The protein component of ribonuclease P from Syntrophomonadaceae presents a site where greasy and polar chemistry lie side by side. A binder must cover hydrophobic side chains on a patch of strands, while also satisfying backbone groups and accommodating the basic residues of the neighbouring helices and loops. The candidate here is a nanobody. All structures and effects on binding are computed, not measured, and may be mistaken.

Target: MLNRMFRISKSKDYQHTYRNGLKIPGKYLIAYISANGMGKNRFGVVASKKVGNAVKRNKAKRRLRAIARESQGKLSQGHDIVMIARQSMVGADYNRIEKDFYTVMKKARLC

Starting nanobody: DVQLQASGGGSVQAGGSLRLSCVASQNLSSTTFVGWYRQVPGSQRERVALIHVDIANYAGSVEGRFTISRDNAKNSIYLQMNNLKPEDSAVYYCRAYGRGDYWGQGTQVTVSS

Here is the predicted structure of the unmutated complex.
């Protein structure tokens, strides 16, 4: 589970990231990436009603948080990263979502 | 503290081009997010373009017409504005955001029909 200190928790920080960050769409997720002025990356995950019911949304969030946790040490530091689950993520293989995550991070020049 | 100096604004007829420049007083890290924003009186500043390393994002209203770039050797950020329209008239501000958050003083762009 992603440590609390590596999570974006405040609504204003999500909004800042949307307004001021790079938007990089992937197959299964969309990332918004902004500098945070810290020495570490922080992650936010979002799953809207387009993903499905609460069970499907919670599963999508858990998978994105797991991918974010495993990415620590593999990415450039100092960013707030908001990941929005796309509908295509429902029913997709974890490994394919993870590969898509790193494709998106590479496009954003974080790896 | 980093100071940003914006220049290159002016008056131009619709369809014309301008190139905005923004010079930083200190070397900016290659990982610093840099961008251009614009503001018309009575409205909030809106992001026009953003670049991180070599990856750029644009507002939909300017995509295909504007190009952001940076020259790290000159500590400079540029916005090439082509096919200008009257609705592009605004004060344009450069921004550098990373460890700190710094804004230029603005440069006026006026596009007449």
């Amino acid at each position: 589970m992603l440590n609390r200190m590596f999570r974006i928790s405040k609504s204003k920080d999500y909004q800042h990231t949307y307004r001021n960050g790079l938007k990089i769409p992937g197959k299964y997720l969309i990332a918004y990436i902004s500098a945070n002025g810290m020495g570490k990356n922080r992650f936010g995950v979002v799953a809207s009603k387009k993903v499905g019911n609460a069970v499907k949304r919670n599963k999508a969030k858990r998978r994105l948080r797991a991918i974010a946790r495993e990415s620590q040490g593999k990415l450039s530091q100092g960013h707030d990263i908001v990941m929005i689950a796309r509908q295509s993520m429902v029913g997709a293989d974890y490994n394919r979502i993870e590969k898509d995550f790193y494709t998106v991070m590479k496009k954003a020049r974080l790896c | 503290d980093v100071q940003l100096q914006a220049s290159g604004g002016g008056s131009v007829q619709a369809g014309g081009s301008l190139r905005l420049s923004c010079v930083a007083s200190q070397n900016l890290s290659s990982t610093t997010f840099v961008g251009w924003y614009r503001q018309v009186p009575g409205s909030q500043r809106e992001r026009v373009a953003l670049i991180h390393v070599d990856i750029a994002n644009y507002a939909g209203s300017v995509e295909g017409r504007f190009t952001i770039s940076r020259d790290n050797a000159k500590n400079s950020i540029y916005l090439q504005m082509n096919n200008l329209k009257p609705e592009d008239s605004a004060v344009y501000y450069c921004r550098a955001y990373g460890r700190g958050d710094y804004w230029g003083q603005g440069t006026q762009v006026t596009v007449s029909s």

Residues are numbered sequentially along each chain, without an antibody numbering scheme. In the starting model, binder F33 and much of CDR2 gather around target L22, binder residues 53 to 55 meet target R109, and the framework and CDR3 hydrogen-bond to target N20. Each round mutates the incumbent, the best design so far, and is judged against it.

## Round 1: N57D

Binder N57, in CDR2, rests on target L22 and hydrogen-bonds to the backbone of K23. Changing it to aspartate is predicted to be deleterious. D57 only grazes target G21, L22 and K23. A carboxylate cannot donate a hydrogen bond as an amide can, which may explain the loss.

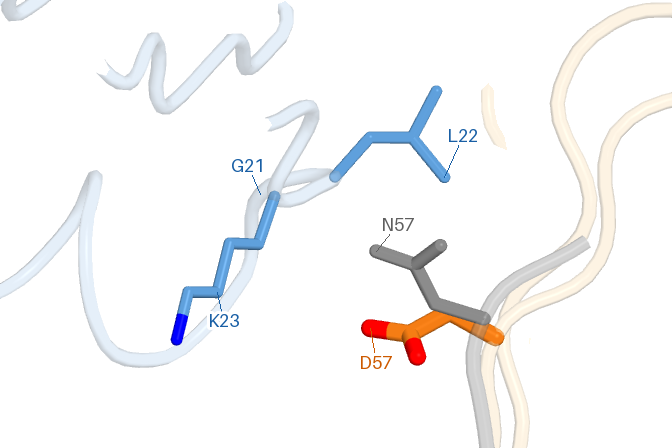
N57D beside target G21, L22 and K23, with the old side chain gray, the new one orange and target residues blue. In every panel, a dashed line is a polar contact in that particular model; the text follows the consensus of the predictions, so the two can differ.

## Round 2: F33V and A56G

Binder F33, in CDR1, lies against target L22, I33, S34, A35 and H79, whereas A56 in CDR2 just brushes L22. With both shortened, computed binding falls sharply, and the model cannot place the nanobody reliably. Losing the broad aromatic contact is the likelier cause, though glycine could also loosen CDR2.

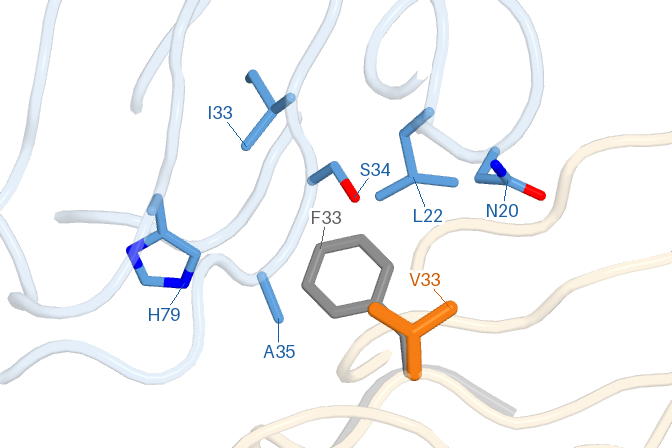
F33V, with the variant overlaid on the earlier pose, near target N20, L22, I33, S34, A35 and H79.

## Round 3: D54N

Binder D54, in CDR2, forms a salt bridge with target R109. Its neutral counterpart is predicted to destabilize the complex greatly. N54 makes no lasting contact, and binder I55 shifts from R109 toward target I24 and K107. Since the shape hardly changes, the charge is probably what holds this loop against the arginine.

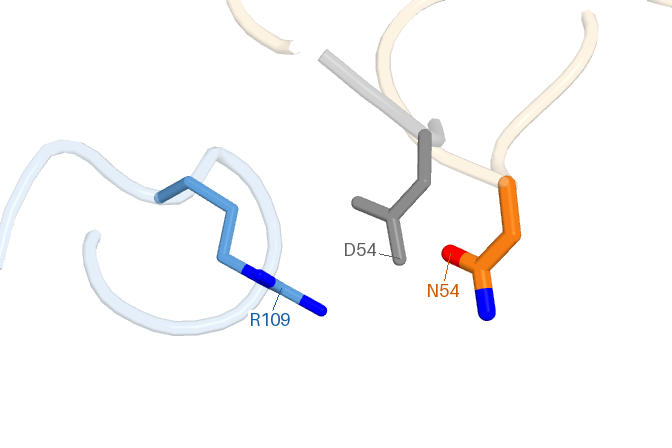
D54N and target R109.

## Round 4: N57Q

This mutation lengthens binder N57, which touches target L22 and bonds to the K23 backbone, by one methylene. The modelled interface improves, and the variant becomes the incumbent. Q57 keeps both interactions, while framework R47 gains a hydrogen bond to the backbone of target N20. The longer amide may let the nanobody settle more comfortably.

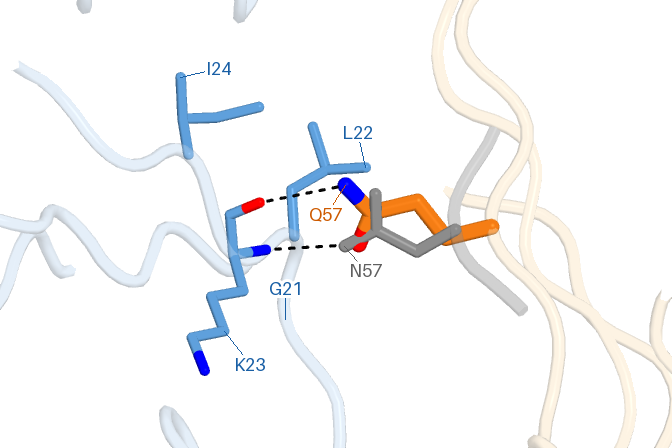
N57Q alongside target G21, L22, K23 and I24.

## Round 5: G98P and R99N

In CDR3, binder G98 makes a backbone-to-backbone hydrogen bond with target G37, which R99 touches only lightly. Mutating the pair is expected to hurt. P98 has no persistent contact, and N99 remains marginal. Proline lacks a backbone NH and restricts the loop, making it the more plausible culprit, although the two effects are not separated.

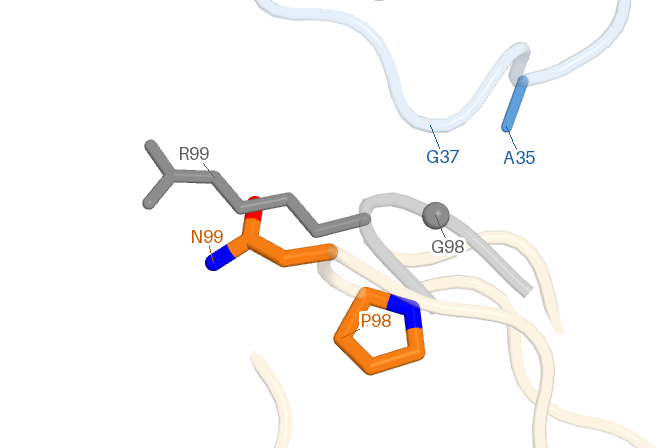
G98P and R99N near target A35 and G37.

## Round 6: L50Y

Binder L50, in CDR2, sits against target G21 and L22. Tyrosine here is predicted to be strongly deleterious, and no dependable binding arrangement emerges. The space next to the target strand may be too tight for a rigid ring tipped with a hydroxyl.

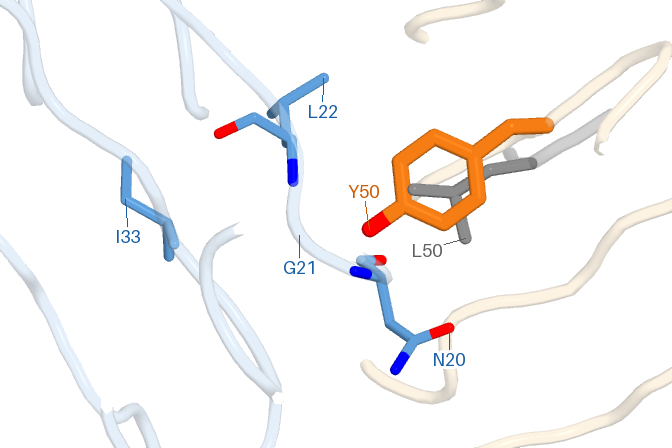
L50Y with target N20, G21, L22 and I33.

## Round 7: V53N

Binder V53, in CDR2, leans on target R109. With asparagine in its place, computed binding goes down. N53 still touches R109 and adds a hydrogen bond involving backbone, but binder H52 loses its bond to the backbone of target A108. A small nonpolar group may suit the arginine's aliphatic stem better than an amide does.

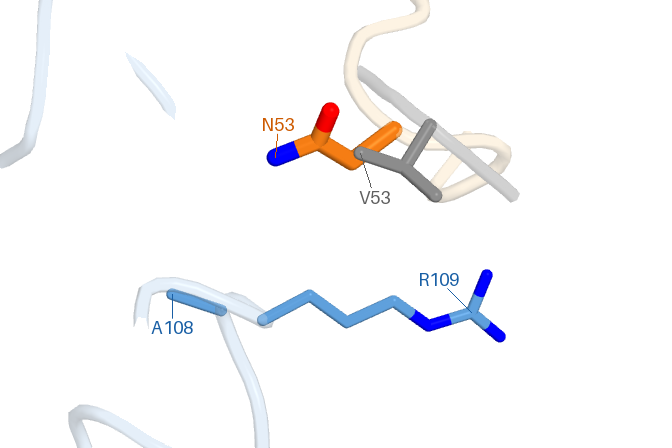
V53N next to target A108 and R109.

## Round 8: Q57R

Arginine replaces binder Q57, the amide that contacts target L22 and the K23 backbone. The modelled interface deteriorates badly. R57 retains the L22 contact without the hydrogen bond, while binder F33 leaves target H79 and binder L50 leaves target G21. A long cation beside a lysine may disturb the whole fit, and both charges tried here fare worse than the neutral amides.

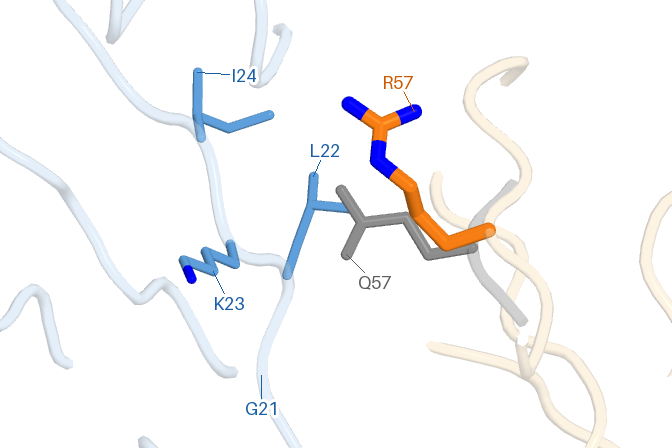
Q57R beside target G21, L22, K23 and I24.

## Round 9: F33Y and L50T

Binder F33 spans target L22, I33, S34, A35 and H79, and binder L50 covers target G21 and L22. Introducing a hydroxyl at both positions is expected to hurt severely. The predicted placement becomes uncertain, so new contacts cannot be read. Burying polar groups around L22 could be costly, but either mutation might be responsible.

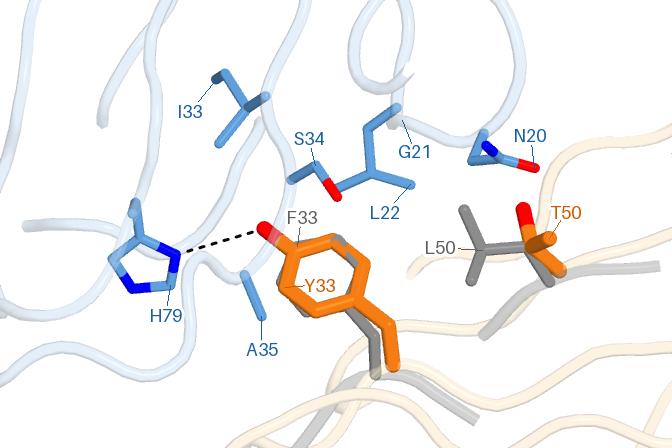
F33Y and L50T among target N20, G21, L22, I33, S34, A35 and H79.

## Round 10: Y97H

In the incumbent, binder Y97 of CDR3 lies against target N20 and hydrogen-bonds to its backbone. Histidine is predicted to be beneficial and is carried forward. H97 rests on target A35, while binder Y37 now nestles against target N20 and binder R95 bonds to target H16. The smaller ring perhaps leaves these neighbours room to approach the helix.

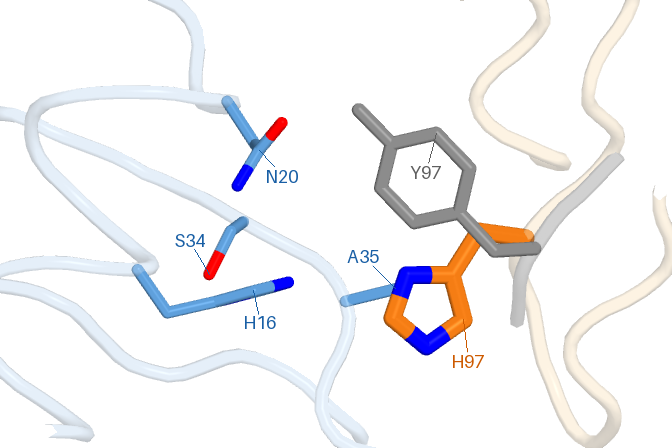
Y97H with target H16, N20, S34 and A35.

## Round 11: R99S

Binder R99 skims target G37 and G39. Serine is predicted to be neutral, so the incumbent stays. S99 still grazes G37, suggesting that this peripheral side chain contributes little. The new contacts of binder Y37 and R95 disappear without evident cost, so they may not fully explain the previous round.

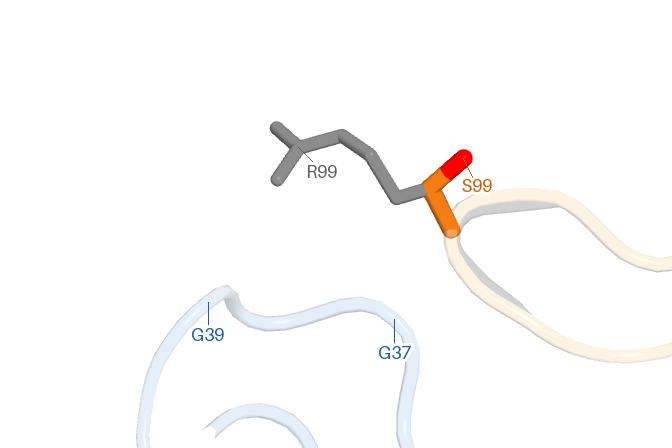
R99S near target G37 and G39.

## Round 12: G98A

Binder G98 now makes only glancing contact with target A35 and G37. Adding a methyl group is predicted to destabilize the complex. A98 forms a backbone hydrogen bond with target G37, but binder Y37 no longer presses on target N20. The contacts offer no clear explanation, though together with the proline result this hints that the loop needs glycine's freedom.

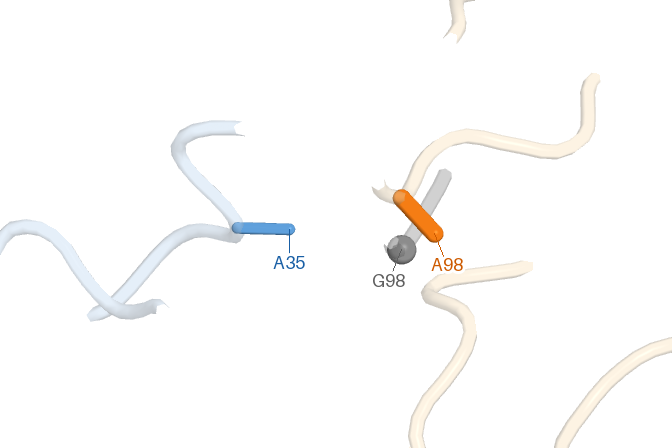
G98A and target A35.

## Round 13: V53N

Binder V53 still rests on target R109, and asparagine is tried again, now alongside H97. Computed binding drops steeply. N53 makes the same contacts as before, and binder H52 again loses its bond to target A108. Binder Y37 and R95 also give up their recent gains, while binder R47 reaches the backbone of target R19. The mutation seems to shift the interface well beyond its own loop.

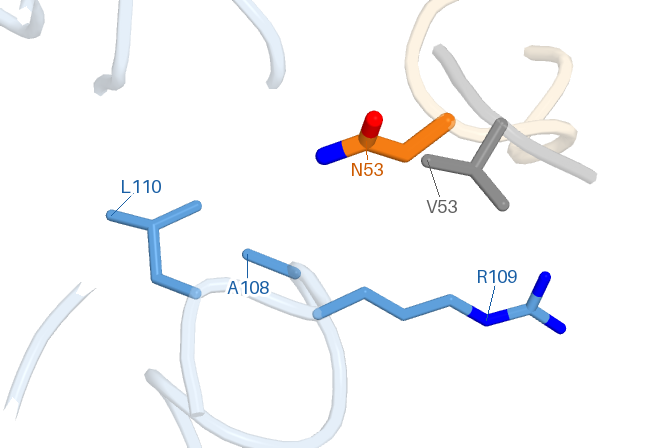
V53N beside target A108, R109 and L110.

## Round 14: F33M and H52W

Binder F33 covers target L22, I33, S34, A35 and H79, while H52 in CDR2 touches L22 and bonds to the A108 backbone. This pair of mutations is predicted to be highly deleterious. M33 reaches only target I33 and S34, whereas W52 spreads over target L22, H79, A108 and L110. Tryptophan may crowd the site, or its contacts may fail to make up for the missing phenyl ring.

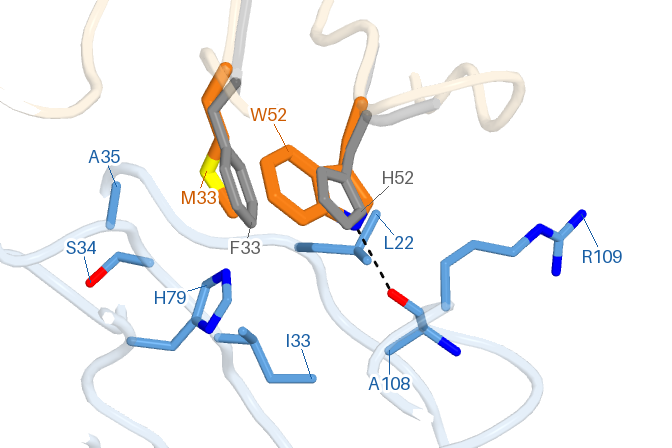
F33M and H52W with target L22, I33, S34, A35, H79, A108 and R109.

## Round 15: V34L and H52F

Binder V34, in CDR1, has no regular contact with the target, and binder H52 meets target L22 and the A108 backbone. The double mutation is predicted to stabilize the complex, giving a new incumbent. F52 lies against target L22 and L110, and binder I55 gains contact with target L22 and A108. Nonpolar packing plausibly outweighs the lost hydrogen bond. L34 stays off the target but could contribute from within the nanobody, so credit cannot be assigned.

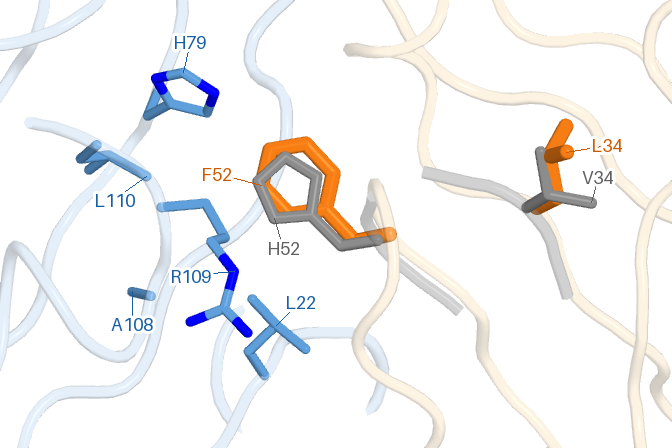
H52F and V34L, with target L22, H79, A108, R109 and L110.

## Round 16: I55Q and G98L

Binder I55, in CDR2, contacts target L22, A108 and R109, while binder G98 brushes target A35 and G37. Changing both is expected to hurt greatly, and the model finds no trustworthy placement. Glutamine would bring polarity to a hydrophobic contact, and leucine adds bulk where even alanine is disfavored. Either could account for the result.

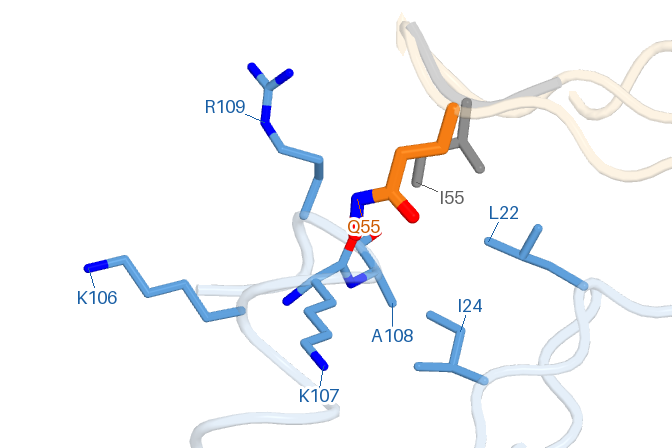
I55Q near target L22, I24, K106, K107, A108 and R109.

## What the target asks of a binder

The best design comes from round 15 and carries V34L, H52F, N57Q and Y97H. Its interface is modelled with confidence, and it is predicted to bind far better than the starting nanobody.

Final nanobody: DVQLQASGGGSVQAGGSLRLSCVASQNLSSTTFLGWYRQVPGSQRERVALIFVDIAQYAGSVEGRFTISRDNAKNSIYLQMNNLKPEDSAVYYCRAHGRGDYWGQGTQVTVSS

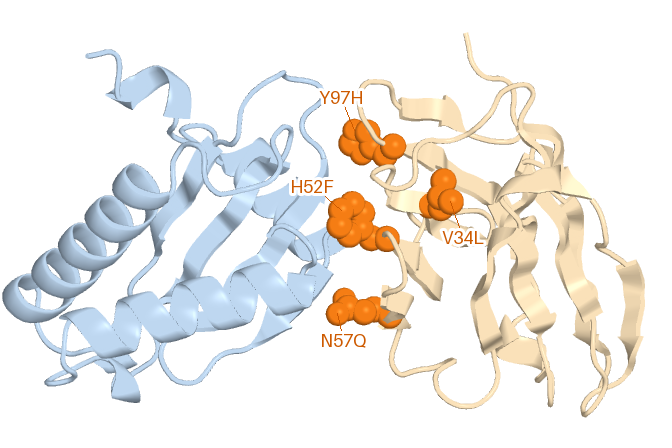
The final complex, with the target pale blue, the binder pale orange and side chains that differ from the start as orange spheres.

The predictions favor a close-fitting nonpolar collar around target L22, formed by binder F33, L50, F52 and I55, although most evidence for these positions comes from paired mutations. At target R109 they favor a negative charge at binder position 54, flanked by valine and isoleucine. The backbone of target K23 is best served by a neutral amide at binder position 57, preferably glutamine.

Around target N20, binder Y37, R47 and R95 supply hydrogen bonds, with Q44 reaching target R19, but these positions are not tested by mutation. In CDR3 the predictions prefer histidine to tyrosine at 97 and glycine at 98, and tolerate serine at 99. They argue against a charge at 57, an amide at 53 or 54, tyrosine at 50, and giving up the phenylalanine at 33.